Interviewer: What surface does the binder cover on this target, a TIR domain-containing protein from Corynebacterium sp.?

Designer: It covers a patch of helices and loops where tryptophans and histidines lie among charged side chains. Every structure and effect here is a prediction, with no binding measurements behind it.

Interviewer: Here is the target sequence, which may be a single domain of the protein: MTTTAYYSFHHKNDDHRVRLVHEIDTVTGQPLLEKQEWDRVKAGGNRAVKEWVDEKMSASDVVIVLVGGESAGRHWVGHEIEQAWEDGIPLLGVRIHGLAGAEGEVGEEGEDPFGRVDGVHGVPLFDPTQRDEHGEIDSAATLATLRERLPEWAGQGVIGA

And the starting design, a 63-residue minibinder: SEREMTEEDRELERELEALKNKRKEFMKKHYGKGGLSQDDFFELMDIIFGIEKYQRKIRRRRQ

Predicted complex (target, then binder):
């Protein structure tokens, strides 16, 4: 049985990197919103969107925050961290800034988002980033490392009190 | 006991007001244009989560 994860991420800045993570088949990420489900959720307003997020997280084995350069600044990511912690869903982070963006570019490392949420502590933040002999981020090696390690890391989430 | 408003209280109110203004500008930009793109939708929801966060913080300080 493959581990199911709810991936929390900055949709605009990290969309391409998250697609690379979603293609790793040893951990099953949540489907993106299907058109019909999306239309229904939007029609229900803010509360329906929050309920959808909470439902998808509670259906997953683990919540994994995919941390890019601006992830810690997003209130949406903070909500997902807080909800996972309060609901006792295993929680961990994985840095993705070393993965190639849509134009092949690497991102900034970014702040640890777990420190931004009151009461959350001890959450591991794994970093697959690999560098070449010149110290530059090697995105292909980073992805290979992430593909190898993600199923192991997905079992190491921390459960809130 | 504290004065009616501390500097921390004023900071929370400023953050909330900034987010409410951001929501107003978002709605002006997207009014009458049909459905939101996925990126725009997530931006709107981030504003909304932010507003609710600061409203909750302000409520807790009044308790």
């Amino acid at each position: 049985m493959t581990t199911t994860a709810y991936y929390s991420f900055h949709h605009k800045n990290d969309d391409h990197r998250v697609r690379l993570v979603h293609e790793i088949d040893t951990v099953t990420g949540q489907p993106l919103l299907e058109k019909q489900e999306w239309d229904r959720v939007k029609a229900g307003g803010n509360r329906a969107v929050k309920e959808w997020v909470d439902e998808k997280m509670s259906a997953s084995d683990v919540v994994i925050v995919l941390v890019g350069g601006e992830s810690a600044g997003r209130h949406w990511v903070g909500h997902e961290i807080e909800q996972a912690w309060e609901d006792g869903i295993p929680l961990l982070g994985v840095r993705i800034h070393g993965l190639a963006g849509a134009e092949g570019e690497v991102g900034e490392e970014g702040e640890d988002p777990f420190g931004r949420v009151d009461g959350v502590h001890g959450v591991p933040l794994f970093d697959p980033t690999q560098r070449d002999e010149h110290g530059e981020i090697d995105s292909a090696a980073t992805l290979a490392t992430l593909r190898e390690r993600l199923p192991e890391w997905a079992g190491q989430g921390v459960i809130g009190a | 006991s504290e004065r009616e408003m501390t500097e921390e209280d004023r900071e929370l109110e400023r953050e909330l007001e900034a987010l409410k203004n951001k929501r107003k500008e978002f709605m002006k930009k997207h009014y009458g244009k049909g459905g939101l793109s996925q990126d725009d939708f997530f931006e709107l929801m981030d504003i909304i989560f932010g507003i609710e966060k600061y409203q909750r913080k302000i409520r807790r300080r009044r308790q």

How do they meet?

Designer: Through the binder's second helix. Its F41, F42, M45 and F49 rest against a surface that includes the target's W38, V49 and W76. Its E43, D46, E52 and R56 form salt bridges. Each trial is compared with the working design, the best so far.

Interviewer: The first trial makes the replacements E43Q and I48L in that helix. What happens?

Designer: It comes out behind in the prediction, with no reliable placement on the target. In the starting design, E43 pairs with the target's R74 and I48 leans on its N46. Glutamine removes a charge and leucine moves a branch point, so either could be responsible.

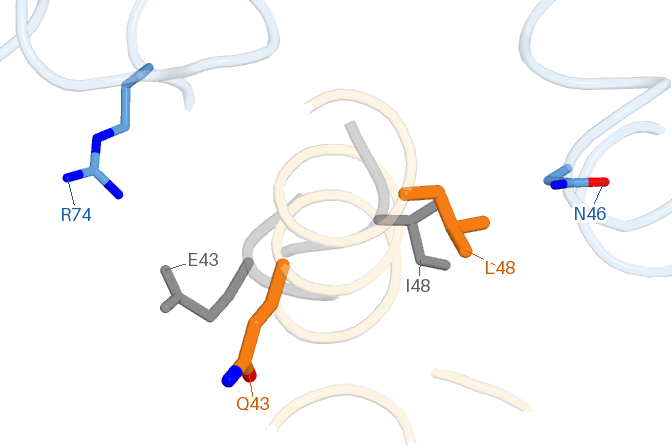
E43Q and I48L near the target's R74 and N46, with old side chains gray, new ones orange and target residues blue. Dashes in these pictures mark polar contacts in a single prediction; the text counts only contacts that most of the models share.

Interviewer: What about K24A in the first helix, with L44Y in the second?

Designer: The modelled interaction gets much stronger, and this becomes the working design. Position 24 has no lasting target contact before or after. L44 has none either, whereas Y44 just reaches the target's N46, and the binder's Q38 now settles against K35. Tyrosine's longer reach may help, but these modest contacts hardly explain so large a gain, and neither replacement is tested alone.

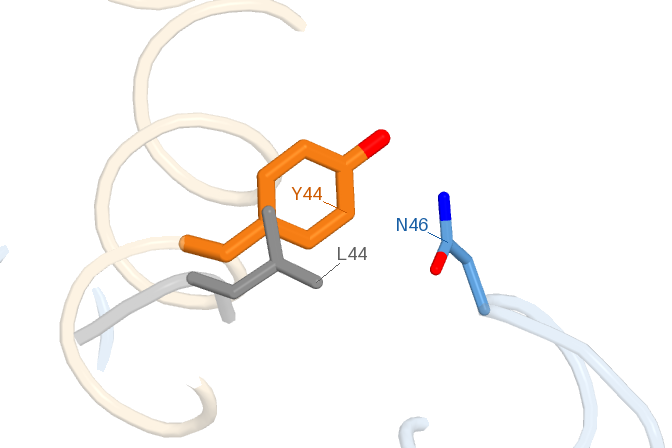
L44Y beside the target's N46.

Interviewer: And F41H together with Y54F?

Designer: That variant is far less likely to bind, by the model. F41 lies against the target's W38, K42 and V49, while the smaller, more polar histidine keeps only K42. Position 54 grazes the target's H75 with either ring. The lost nonpolar contact is the likelier cause, though it isn't isolated.

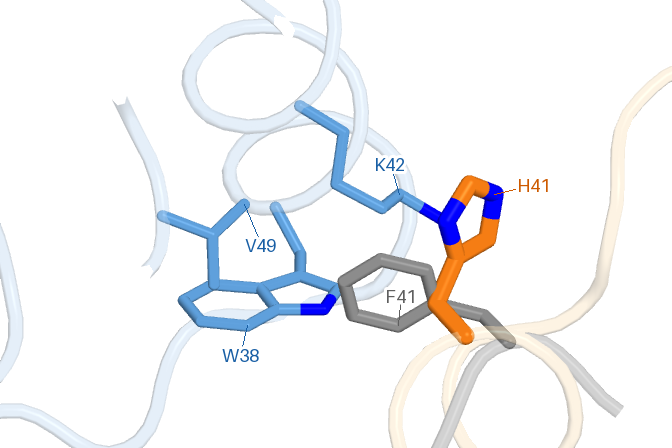
F41H with the target's W38, K42 and V49.

Interviewer: How do F42D and F49Y fare?

Designer: They come out far behind in the prediction, and the binder shifts. F42 nestles against the target's H11, W38 and W76, but aspartate only brushes H10, H11 and K12. Y49 retains the target's H75, W76 and H79, trading K50 for V49. The binder's D46 also loses its hydrogen bond to the W76 backbone. A small charged group is probably a poor partner for those tryptophans, although the added hydroxyl at 49 may contribute.

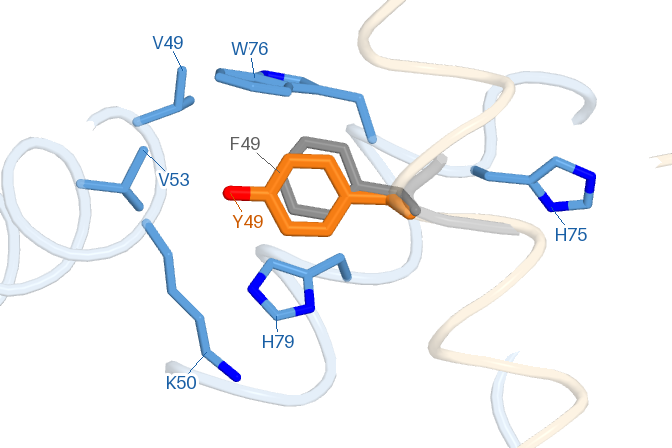
F49Y among the target's V49, K50, V53, H75, W76 and H79.

Interviewer: What do Q38E and M45L do?

Designer: They make the modelled interaction much weaker. The binder's Q38 touches the target's K35 and hydrogen-bonds to its backbone, while glutamate gives that up for glancing contacts. M45 reaches the target's N46, V49 and W76, but the shorter, branched leucine misses W76. A new hydrogen bond from the binder's L36 backbone to the target's K42 apparently doesn't compensate.

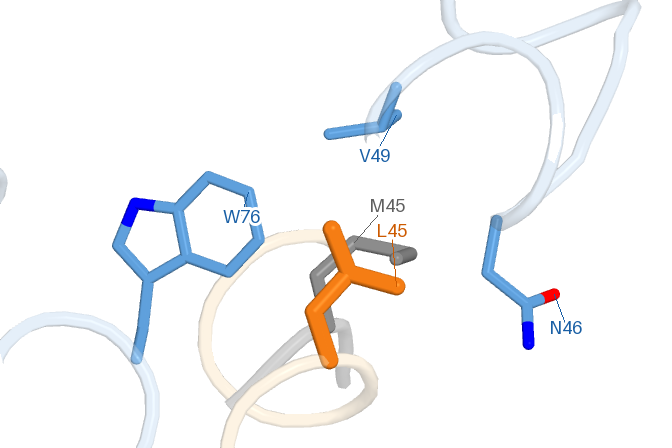
M45L with the target's N46, V49 and W76.

Interviewer: Suppose the replacements are F42M and K53H.

Designer: Predicted binding gets much weaker. Methionine keeps the target's W38 and W76 but loses H11. K53 hydrogen-bonds to the target's H75, whereas histidine bonds to E82. The binder's Q38 leaves K35 for H11, which also gains a hydrogen bond from D39. Being nonpolar may not be enough at 42, where a flat ring could fit better, but the change at 53 clouds that reading.

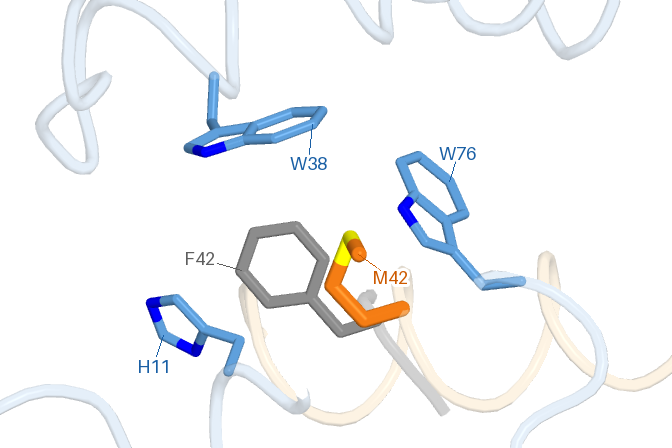
F42M with the target's H11, W38 and W76.

Interviewer: What about G50S by itself?

Designer: By the model, it is much less likely to bind, and its position on the target becomes uncertain. The binder's G50 lightly touches the target's H75. Glycine has no side chain, so I infer that even serine crowds a close approach between the helix and that histidine.

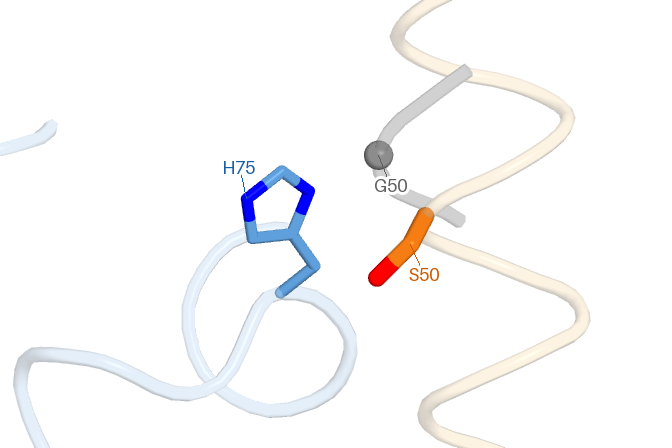
G50S next to the target's H75.

Interviewer: The next trial combines D46K and I48V.

Designer: It falls far behind in the prediction, with no dependable binding arrangement. D46 sits against the target's R74 and H75, forms a salt bridge with R74, and accepts hydrogen bonds from the backbone of H75 and W76. Lysine cannot accept those bonds and brings a positive charge toward arginine. Valine also shortens the side chain that meets the target's N46.

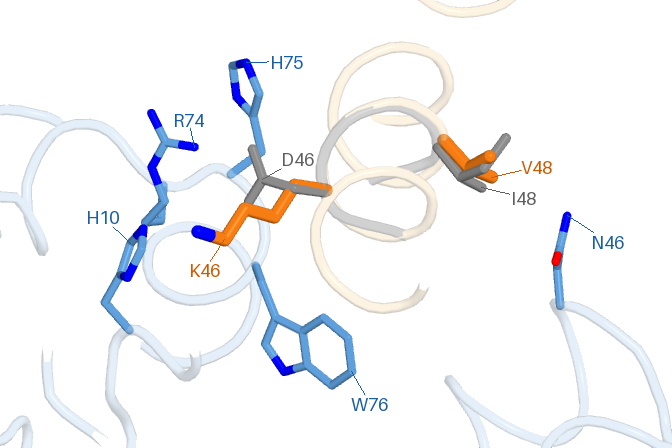
D46K and I48V, laid onto the earlier design's pose, with the target's H10, N46, R74, H75 and W76.

Interviewer: And D46F with K53M?

Designer: The modelled interaction weakens sharply, and no clear pose emerges. Both replacements put nonpolar groups where polar ones engage the target's H75. Phenylalanine cannot supply aspartate's charge or backbone bonds, and methionine lacks lysine's hydrogen-bond donor. Either loss could matter.

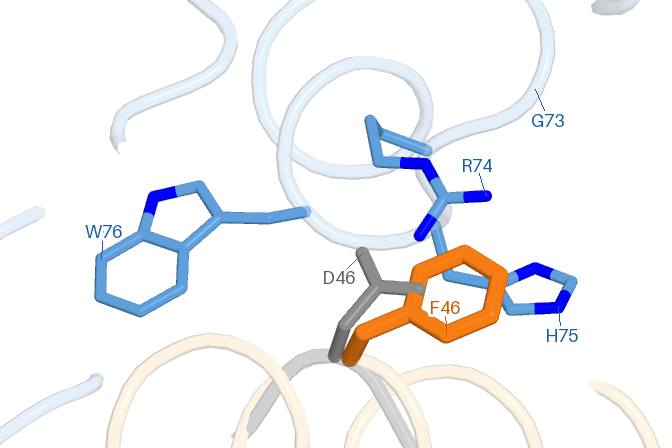
D46F, laid onto the earlier design's pose, with the target's G73, R74, H75 and W76.

Interviewer: How does F41L do alone?

Designer: It comes out far behind, and the prediction cannot place it with confidence. Leucine is still hydrophobic, but presumably cannot span the target's W38, K42 and V49 as phenylalanine does. Together with the histidine variant, this suggests that the site wants a ring both large and nonpolar.

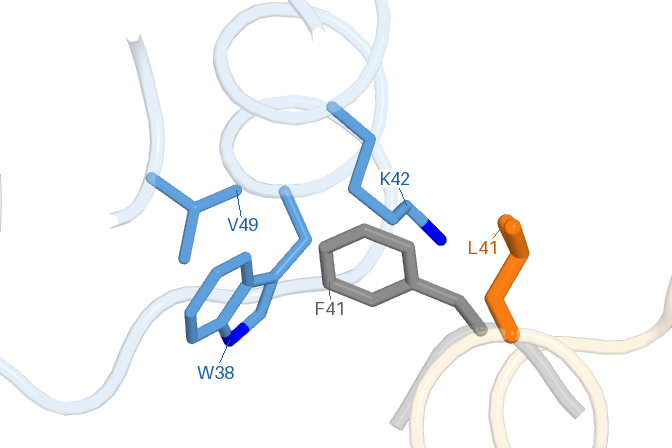
F41L with the target's W38, K42 and V49.

Interviewer: What happens with D46Q and K53T?

Designer: Binding is far less likely, by the model, and there is no trustworthy pose. Glutamine can hydrogen-bond, but it is longer than aspartate and has no charge for the target's R74. Threonine may be too short to reach H75 as K53 does. Simply keeping both positions polar seems insufficient.

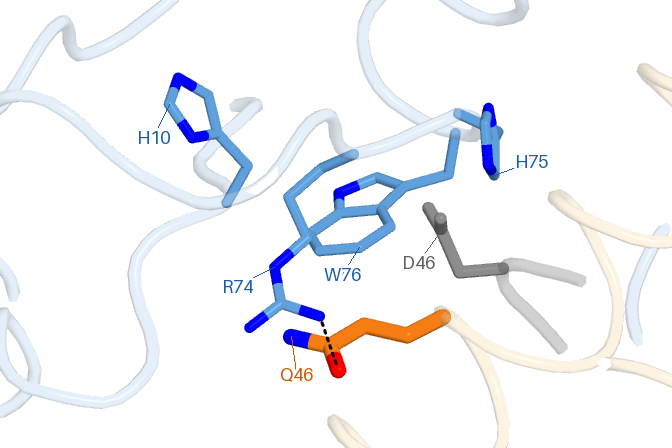
D46Q with the target's H10, R74, H75 and W76.

Interviewer: And F42A paired with E52Q?

Designer: The pair lands far behind in the prediction, in a different pose. Alanine holds none of F42's contacts with the target's H11, W38 and W76. E52 forms a salt bridge with the target's K50, while Q52 ends up hydrogen-bonding to G104 and S139 elsewhere on the surface. Losing both a ring and a charge plausibly dislodges the helix.

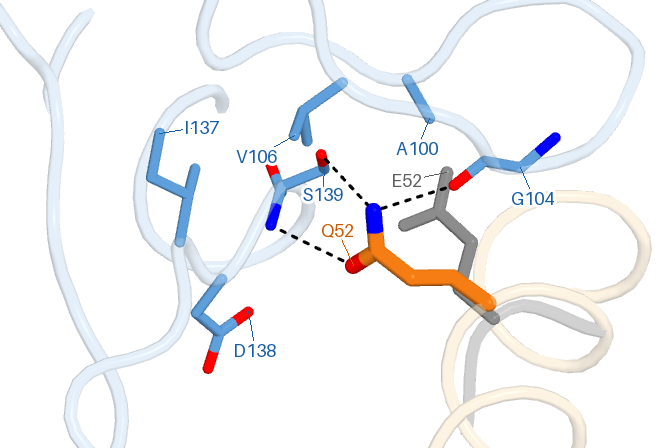
E52Q, with the old binder laid onto the new pose, near the target's A100, G104, V106, I137, D138 and S139.

Interviewer: What of E2K, at the start of the first helix, with Q38D?

Designer: The modelled interaction is much weaker. Position 2 makes no consistent target contact either way. D38 gains a salt bridge with the target's K42 but gives up Q38's hold on K35. Both acidic replacements at 38 lose K35, which hints that neutral glutamine fits better, though each comes with another change.

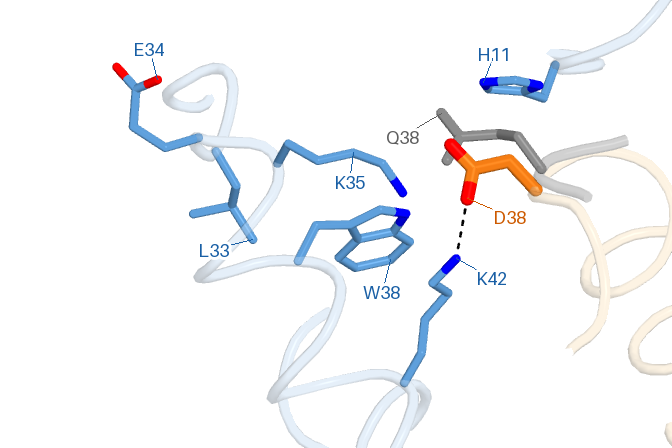
Q38D with the target's H11, L33, E34, K35, W38 and K42.

Interviewer: How about D46L and Y54V?

Designer: That design is much less likely to bind, by the model, and finds no settled position. Leucine resembles aspartate in shape but offers neither a charge for the target's R74 nor oxygens for the neighboring backbone. Valine removes a ring that only skims H75, so I suspect position 46 more.

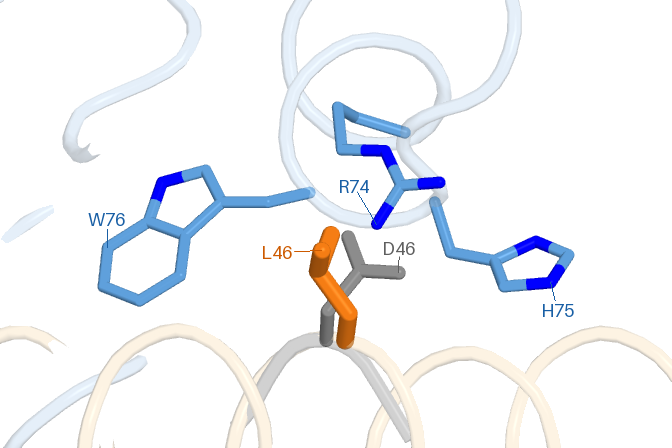
D46L, laid onto the earlier design's pose, with the target's R74, H75 and W76.

Interviewer: What about L12Y in the first helix and R60K near the end of the second?

Designer: They come out ahead in the prediction, and both join the working design. L12 has no regular target contact, while Y12 grazes the target's D118. R60 only brushes the target's E82, whereas K60 forms a salt bridge with E86. Either gain at the edge of the site could help.

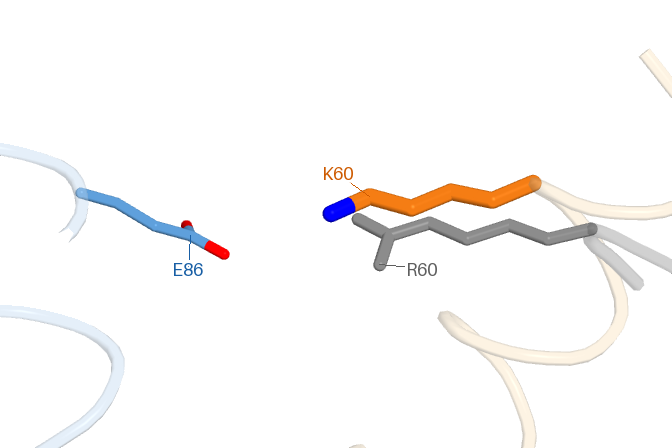
R60K with the target's E86.

Interviewer: From there, what do Y44F and D46S do?

Designer: The modelled interaction gets far weaker, leaving the pose in doubt. Phenylalanine removes the hydroxyl from the ring near the target's N46. Serine is small and polar, but uncharged, and probably cannot reproduce D46's bonds to R74 and the backbone of H75 and W76. Their separate effects are unknown.

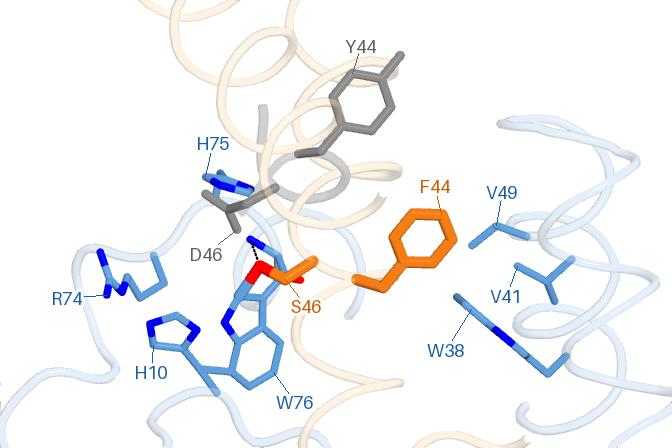
D46S and Y44F with the target's H10, W38, V41, V49, R74, H75 and W76.

Interviewer: And F26I, in the first helix?

Designer: It is more likely to bind, by the model, and is carried forward. Neither residue has a persistent target contact. Elsewhere, the binder's Y44 rests more fully on the target's N46, while Q38 loses its hydrogen bond to the K35 backbone. An adjustment between the binder's helices is possible, but the contacts don't establish the cause.

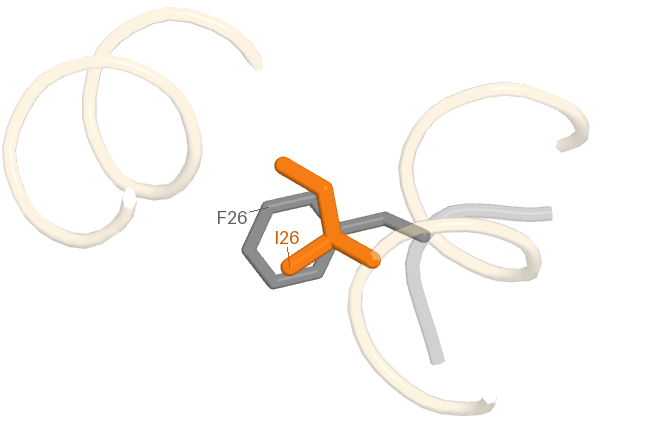
F26I, with no target residue close enough to be drawn.

Interviewer: Which design is best overall?

Designer: The one carrying L12Y, K24A, F26I, L44Y and R60K. It comes out far ahead of the start, with a confidently predicted interface. There Y44 hydrogen-bonds to the target's N46 and K57 pairs with D118, though K60's bridge to E86 is not among the firm contacts.

Its sequence is: SEREMTEEDREYERELEALKNKRAEIMKKHYGKGGLSQDDFFEYMDIIFGIEKYQRKIRKRRQ

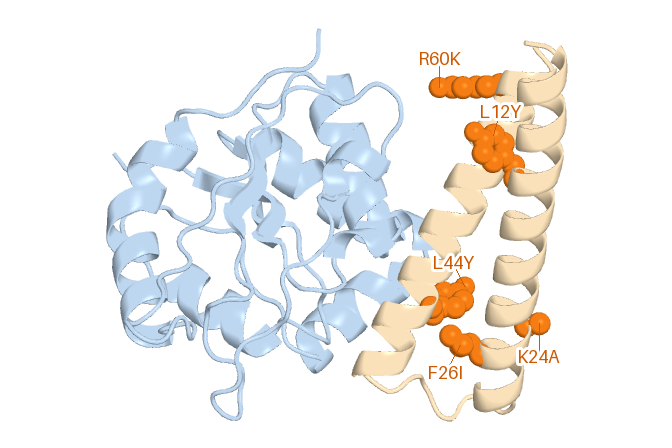
The final complex, with the target pale blue, the binder pale orange and side chains that differ from the start as orange spheres.

Interviewer: So what does this target want from a binder?

Designer: The predictions favor a helix with a nonpolar, largely aromatic face. That means phenylalanine at 41 for the target's W38, K42 and V49, and at 42 for H11, W38 and W76, with M45 and F49 also covering W76. They favor aspartate at 46, where a short acid can engage both R74 and the adjacent backbone. Every variant lacking it falls far behind, although each carries a second replacement. Glycine at 50 appears to leave room for the target's H75.

Around that center, the favored design sets Q38 against the target's K35, Y44 and I48 against N46, and K53 against H75. Its E43 and E52 meet the target's R74 and K50, and its R56 and K57 meet E82 and D118. The clearest things to avoid are leucine at 41 and serine at 50, each costly alone. The paired trials also argue against losing the ring at 42, the acid at 46 or the lysine at 53, and against making position 38 acidic.